Researcher: The target is an HPt domain-containing protein from Cytophagales, possibly just one domain of it. The site is a mostly helical surface with an adjoining loop, and the binder is a nanobody.

Target sequence: MYQLISPQTIIQYFGDDDEEMLREMIQIIIDTNLHDLKQLKQYYDNEEYAVIKKKCHKAKPSMSYVGAMKTRKLLEEIEGNLENSFDTYQELLRQIDIIEQELKNFLKSI

Starting nanobody: QVQLVESGGGLVQAEGSLRLSCLVSGDTFDSIIFGWYRQAPGKQREFVARIFSDFLTDYADSVRGRFTISKDNSKKTLYLQMGSLQPEDTAVYYCRLQDADDYWGQGTQVTVSS

Backbone model:
């Protein structure tokens, strides 16, 4: 059971004909977009909002590809009000942890 | 807000080569599914190639080994290198950027003569 991701959406974007390609695409999302989003606190501490905006913007398509549309909305909220977004970022971190676990479970189920 | 501008189409002889370009306007070019599709007269639009990240490429069986999709992040340009062209490759070629929204270029005509 998936709260945040959609296996149907993942298959719609990436197909189900090549499990290794599907695994590689999902692993790239985990290792790049999700990893980067976990590391933003230092940029909030240093008021480096341009870096935060760039990292959030780059992650939005990947949230769509995995069907995490609630999480994509959080990224849009952060981008829209960077200086006041730390509480939203804390919620994003909770959702990213869930997304990563759900993606790993999805990979086991295929 | 996102615009895709294709170029490089034209008339080419069979067994020839052609490189299509797709200039992408927008804030980000990384971590997005880009693709090329084509539509021959009287046929449905069909998948040709796609790229996700620098390493993950996929091709239709009919073009595998002859066509190469690539991108240049500094130029925000998607490419399709087409080699060993055959008359059945004649079509309008479209680039595609796939986000939550779906963006297509205007298409560029490729005509392969015998």
């Amino acid at each position: 059971m998936y709260q945040l991701i959609s296996p149907q959406t993942i298959i719609q974007y990436f197909g189900d004909d090549d499990e290794e390609m599907l695994r590689e695409m999902i692993q790239i999302i985990i290792d790049t977009n999700l990893h980067d989003l976990k590391q933003l606190k230092q940029y909030y501490d240093n008021e480096e909002y341009a870096v935060i905006k760039k990292k959030c913007h780059k992650a939005k398509p990947s949230m769509s590809y995995v069907g995490a549309m609630k999480t994509r909305k959080l990224l849009e909220e952060i981008e829209g009000n960077l200086e006041n977004s730390f509480d939203t970022y804390q919620e994003l971190l909770r959702q990213i942890d869930i997304i990563e676990q759900e993606l790993k479970n999805f990979l086991k189920s295929i | 807000q996102v615009q895709l501008v294709e170029s490089g189409g034209g008339l080419v002889q069979a067994e020839g080569s052609l490189r299509l370009s797709c200039l992408v306007s927008g804030d980000t070019f990384d971590s997005i599914i880009f693709g090329w599709y084509r539509q021959a007269p009287g046929k449905q639009r069909e998948f040709v190639a796609r790229i996700f990240s620098d390493f993950l490429t996929d091709y239709a069986d009919s073009v595998r080994g002859r066509f190469t999709i690539s991108k240049d992040n500094s130029k925000k340009t998607l490419y399709l290198q087409m080699g060993s062209l055959q008359p059945e490759d004649t079509a309008v070629y479209y680039c595609r950027l796939q986000d939550a929204d779906d963006y297509w270029g205007q298409g560029t005509q490729v005509t392969v003569s015998s």

How should I read the results?

Modeller: All structures and binding effects here are inferred by computation, and none is an observation. Numbering runs sequentially along each chain, with no antibody scheme. Each mutant is built on and compared with the working design, the best so far.

Researcher: What does replacing leucine 56 with phenylalanine in CDR2 do?

Modeller: The mutant comes out far behind in the prediction. Leu56 rests against target Glu24, Met25 and Ile28, whereas the mutant has no reliable docked arrangement. The larger ring may be hard to accommodate in this design, so leucine stays.

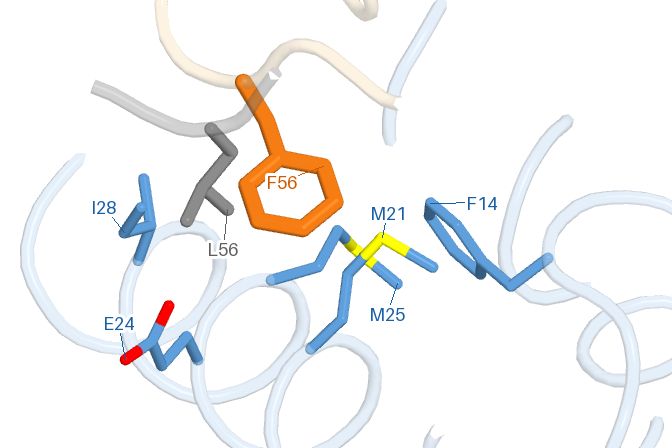
Leucine 56 to phenylalanine near target Met21, Glu24, Met25 and Ile28, with the old side chain gray, the new one orange and target residues blue. Each close-up shows one of several predicted models, with close polar atoms joined by dashes; the discussion ignores those that don't recur across predictions.

Researcher: And serine 53 to valine, in the same loop?

Modeller: The calculation strongly disfavors it. Ser53 only grazes target Ile28, and with valine the nanobody's placement becomes uncertain. A branched side chain may be too bulky there, though no dependable structure shows this.

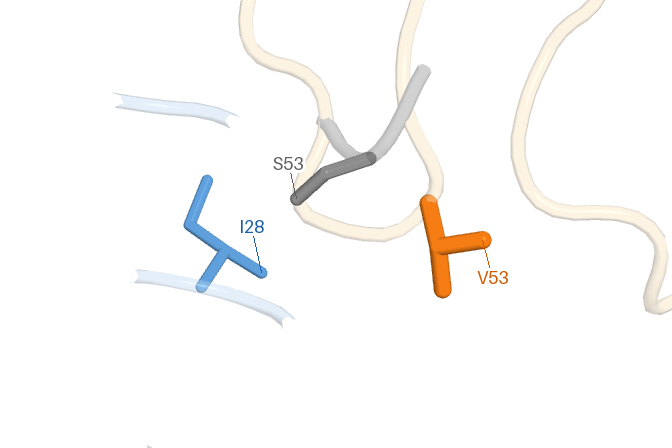
Serine 53 to valine beside target Ile28.

Researcher: What about threonine 28 to arginine in CDR1, with aspartate 99 to serine in CDR3?

Modeller: That is expected to be a weaker binder. Thr28 has no lasting contact, but Asp99 lies against target Pro61, makes a backbone hydrogen bond with Tyr13 and forms a salt bridge with Arg72. Serine cannot supply that charge, a plausible cost. However, the mutant's position is unreliable and the two effects cannot be separated.

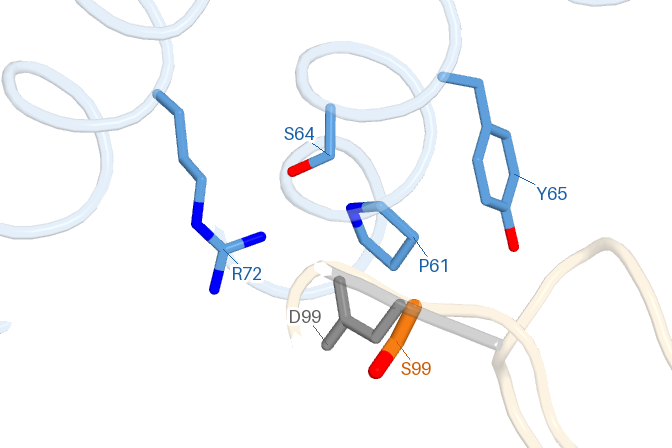
Aspartate 99 to serine near target Pro61, Ser64, Tyr65 and Arg72.

Researcher: How does isoleucine 32 to leucine in CDR1 fare with alanine 100 to glycine in CDR3?

Modeller: It comes out far ahead in the prediction and becomes the working design. Leu32 sits on target Pro61 as isoleucine does. Gly100, like alanine, only brushes target Tyr13, Ser64 and Arg72, now adding Tyr65.

More changes around them. Binder Phe29 gains contact with target His57 and Lys58, while binder Asp99 trades its Arg72 salt bridge and Tyr13 bond for a backbone hydrogen bond with Arg72. Different branching and a more flexible glycine may let the loops settle, but neither replacement can be credited alone.

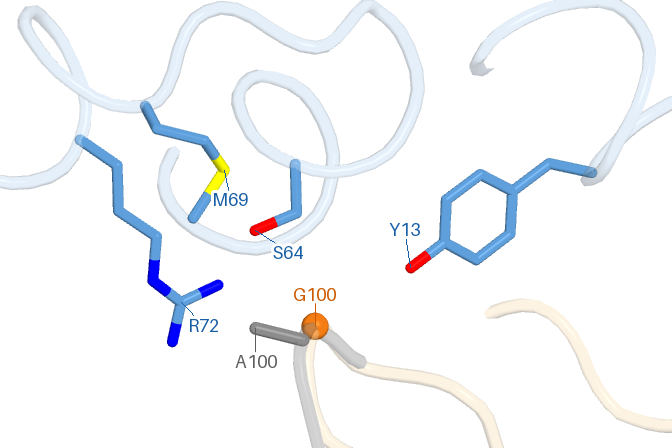
Alanine 100 to glycine near target Tyr13, Ser64, Met69 and Arg72.

Researcher: What happens with aspartate 58 to lysine in CDR2?

Modeller: The calculation favors it, and it is carried forward. In the working design, the aspartate sits near the like charge of target Asp18. Lysine instead forms a salt bridge with target Asp17 and lies against Met21. Turning repulsion into attraction probably outweighs the losses: binder Phe29's new contacts and a backbone hydrogen bond between binder Ser31 and target Tyr65.

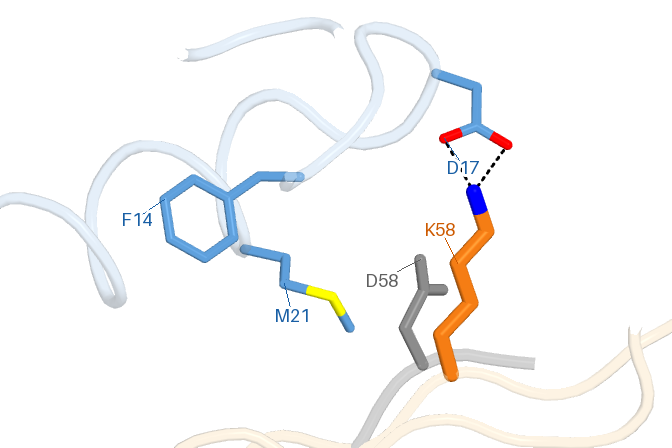
Aspartate 58 to lysine near target Phe14, Asp17 and Met21.

Researcher: Take isoleucine 33 to leucine in CDR1, with phenylalanine 52 to isoleucine in CDR2.

Modeller: The pair is inferior by the score. Leu33 preserves the contacts with target Tyr13, Phe14 and Tyr65. Ile52 keeps target Tyr65 and touches Phe14, but loses the ring's reach to Met25 and Ile28. Binder Asp27 also lets go of target His57, and binder Ser53 of target Ile28. Poorer coverage of the hydrophobic surface is a likely cause, though position 52 is not isolated.

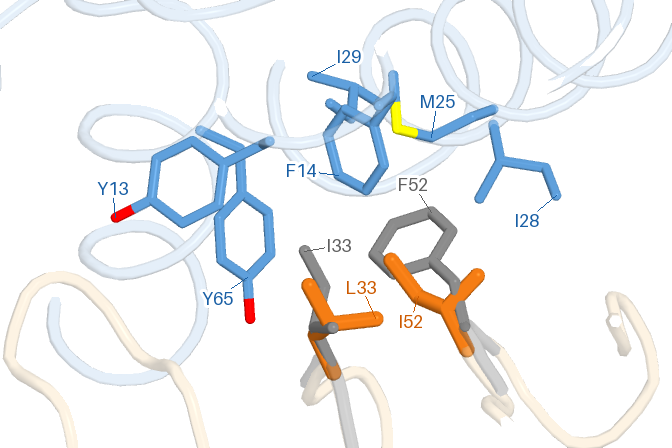
Phenylalanine 52 to isoleucine and isoleucine 33 to leucine among target Tyr13, Phe14, Met25, Ile28 and Tyr65.

Researcher: What of serine 31 to asparagine in CDR1, combined with serine 53 to alanine and leucine 56 to valine?

Modeller: This is expected to be a stronger binder, and all three enter the working design. Ser31 merely skims target Tyr65, while the longer asparagine hydrogen-bonds to target Thr32 and Asn33. Ala53 retains serine's contact with target Ile28. Val56 keeps target Glu24 and Met25, exchanging Ile28 for Met21. The amide's new polar partners are an appealing explanation, but the gain belongs to the set.

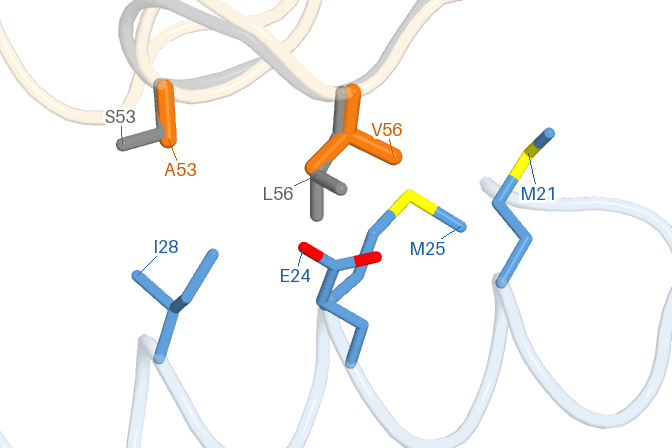
Leucine 56 to valine and serine 53 to alanine near target Met21, Glu24, Met25 and Ile28.

Researcher: And valine 56 to phenylalanine from there?

Modeller: It comes out ahead in the prediction and is kept. The ring holds valine's contacts with target Met21, Glu24 and Met25 and extends to Ile28, although binder Phe52 and Phe55 leave Ile28 and binder Arg50 stops resting on target Phe14. A larger nonpolar side chain seems to cover this helical surface better. Since phenylalanine fares badly here in the starting design, its fit evidently depends on the other replacements.

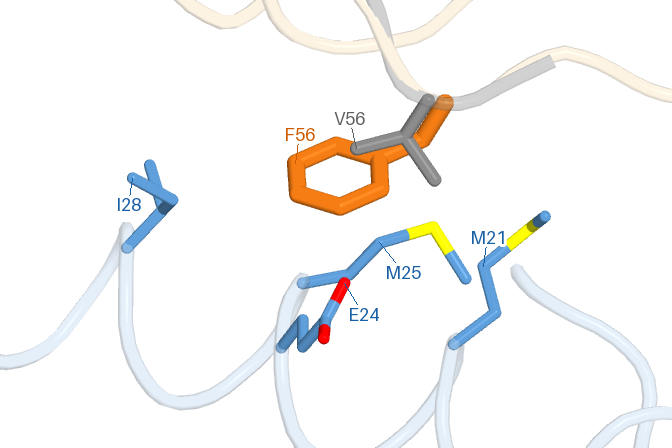
Valine 56 to phenylalanine against target Met21, Glu24, Met25 and Ile28.

Researcher: How does phenylalanine 56 to leucine compare now?

Modeller: The two are about level in the prediction, so Phe56 remains. Leucine misses target Met21 but keeps Glu24, Met25 and Ile28. Binder Phe52 regains target Ile28 and binder Phe29 meets target Lys58 and Pro61, while binder Asp30 loses its salt bridge to that lysine. Hydrophobic reach appears to matter more here than aromaticity.

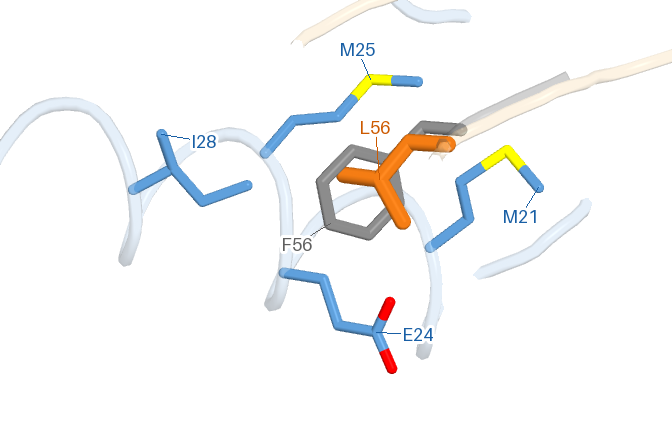
Phenylalanine 56 to leucine against target Met21, Glu24, Met25 and Ile28.

Researcher: What about isoleucine 33 to valine?

Modeller: A much weaker binder is expected. Valine keeps the contact and backbone hydrogen bond with target Tyr65, but no longer reaches Tyr13 or Phe14. Binder Asp30's salt bridge with target Lys58 also goes. A single methylene group seems to decide whether this side chain fills the aromatic cluster.

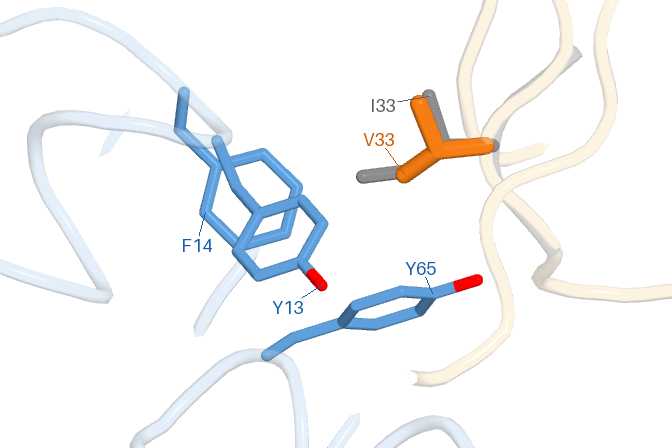
Isoleucine 33 to valine among target Tyr13, Phe14 and Tyr65.

Researcher: And alanine 53 to glycine?

Modeller: The calculation has no real preference, and alanine stays. Its methyl group only grazes target Ile28 in this design, and glycine makes no persistent contact, so there is apparently little to lose.

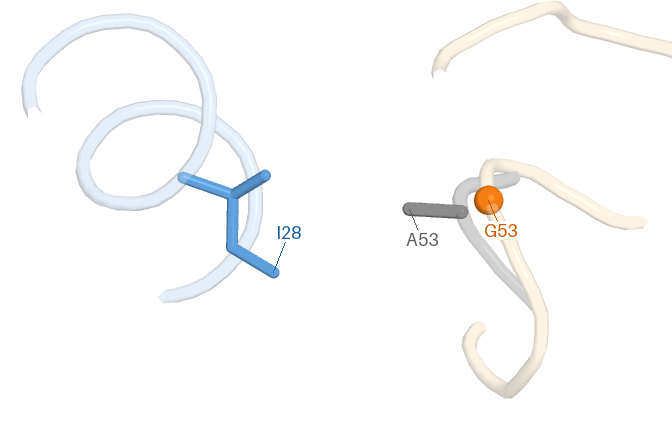
Alanine 53 to glycine beside target Ile28.

Researcher: What does leucine 32 to phenylalanine give?

Modeller: It is far inferior by the score. Both side chains rest on target Pro61, so the ring gains no new partner, and neighboring binder Asn31 loses its hydrogen bond to target Thr32. Extra bulk may nudge CDR1 out of place, but the contacts only partly explain so large a drop.

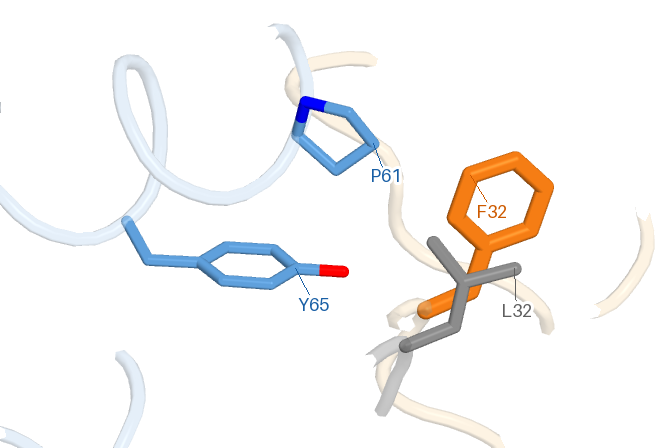
Leucine 32 to phenylalanine near target Pro61 and Tyr65.

Researcher: Consider asparagine 31 to glutamine, phenylalanine 52 to valine and aspartate 99 to threonine together.

Modeller: That mutant comes out behind in the prediction. Gln31 keeps the hydrogen bonds to target Thr32 and Asn33, adds one to Ser62 and touches Ile28. Thr99 preserves aspartate's contacts with target Pro61 and Arg72, and binder Asp101 gains a salt bridge to that arginine. Val52, however, holds target Phe14 and Met25 while losing Ile29 and Tyr65, and binder Phe56 leaves target Ile28. The added polar contacts may not repay the lost hydrophobic ones, although no replacement is tested alone.

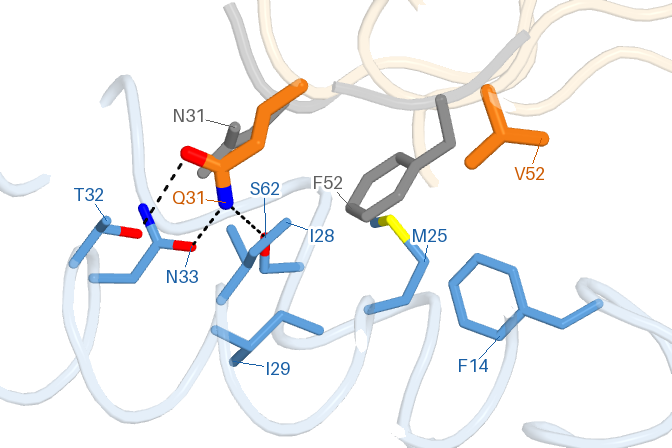
Asparagine 31 to glutamine and phenylalanine 52 to valine near target Phe14, Met25, Ile29, Thr32, Asn33 and Ser62.

Researcher: What about aspartate 27 to alanine in CDR1, with isoleucine 33 to alanine?

Modeller: The calculation heavily disfavors the pair. Ala27 gives up the hydrogen bond to target His57, and Ala33 retains target Tyr65 but falls short of Tyr13 and Phe14. Binder Asn31 loses its hydrogen bonds, and binder Phe52 loses target Ile29. Given the result with valine, shortening residue 33 could be enough, leaving Asp27's share unknown.

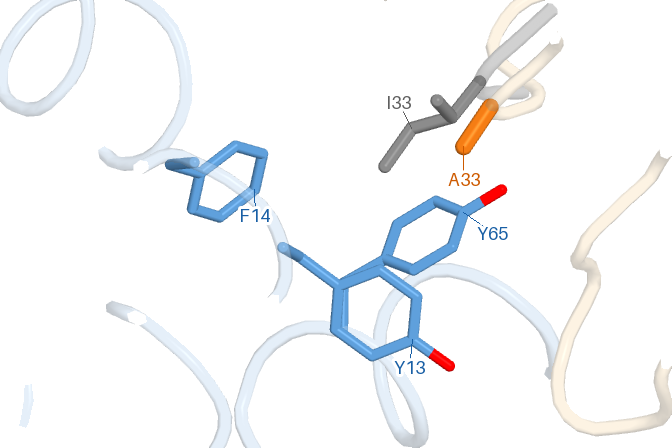
Isoleucine 33 to alanine among target Tyr13, Phe14 and Tyr65.

Researcher: How does glycine 100 to leucine do?

Modeller: It is expected to bind more weakly. Where glycine only skims the surface, leucine presses against target Met69 and Arg72. Binder Asp99 swaps its backbone hydrogen bond with Arg72 for a salt bridge, and binder Gln98 loses target Tyr13. The new bulk may shift CDR3 away from a better fit.

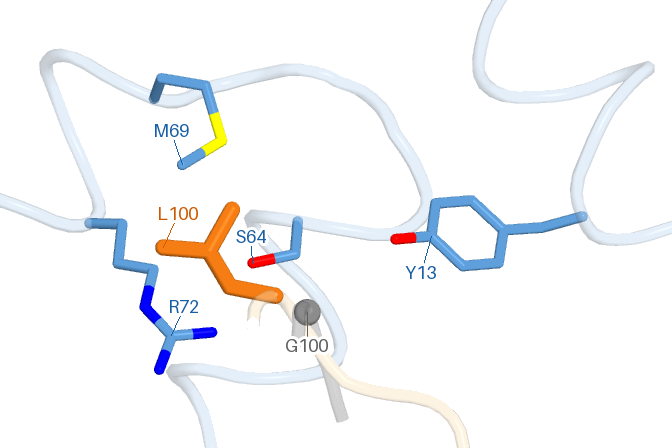
Glycine 100 to leucine near target Tyr13, Ser64, Met69 and Arg72.

Researcher: And aspartate 30 to serine in CDR1, with lysine 58 to asparagine?

Modeller: That falls far behind in the prediction. Binder Asp30 pairs with target Lys58, and binder Lys58 with target Asp17, and the neutral replacements remove both salt bridges. Ser30 has no stable contact, Asn58 only brushes target Phe14 and Asp17, and binder Asn31 loses its bond to target Asn33. Lost charge pairing is the likely cause, though each bridge's share is unresolved.

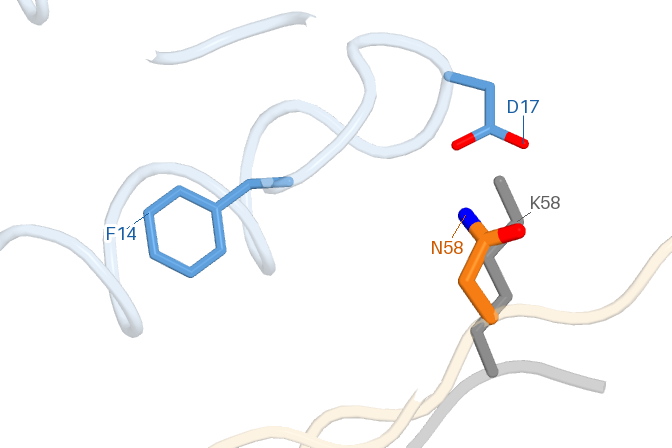
Lysine 58 to asparagine near target Phe14 and Asp17.

Researcher: Which design is best overall?

Modeller: The working design carrying Asn31, Leu32, Ala53, Phe56, Lys58 and Gly100. It comes out far ahead of the start in the prediction, with a confidently modelled interface.

Final nanobody: QVQLVESGGGLVQAEGSLRLSCLVSGDTFDNLIFGWYRQAPGKQREFVARIFADFFTKYADSVRGRFTISKDNSKKTLYLQMGSLQPEDTAVYYCRLQDGDDYWGQGTQVTVSS

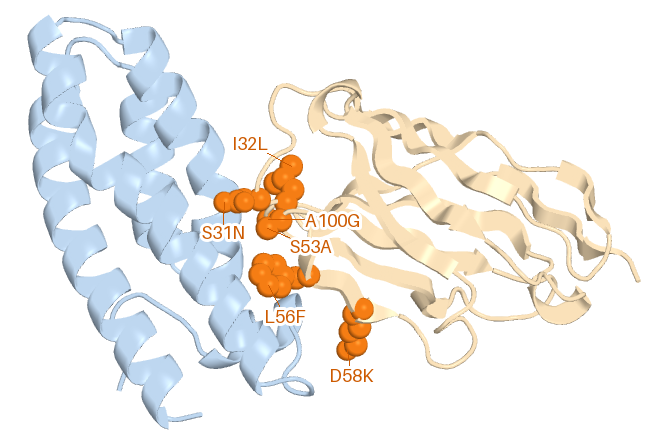
The whole final complex, with the target pale blue, the binder pale orange and side chains that differ from the start as orange spheres.

Researcher: So what does this target want from a binder?

Modeller: The predictions favor a well-filled hydrophobic center. Binder Ile33 spans target Tyr13, Phe14 and Tyr65, and binder Phe52 covers target Phe14, Met25, Ile29 and Tyr65. Phenylalanine or leucine at binder position 56 lies along target Glu24, Met25 and Ile28, with phenylalanine's success depending on context. Binder Leu32 and Asp99 rest on target Pro61, and binder Gln98 on target Tyr13.

Around that center they favor matched polar groups: lysine at binder position 58 for target Asp17 and, on evidence from combined replacements, an amide at 31 for target Thr32 and Asn33, Asp30 for target Lys58 and Asp27 for target His57.

They disfavor shortening binder residue 33 and probably 52, an acid at 58, a phenylalanine ring at 32, and bulk at 53 or 100, where small side chains appear to leave the loops room to fit.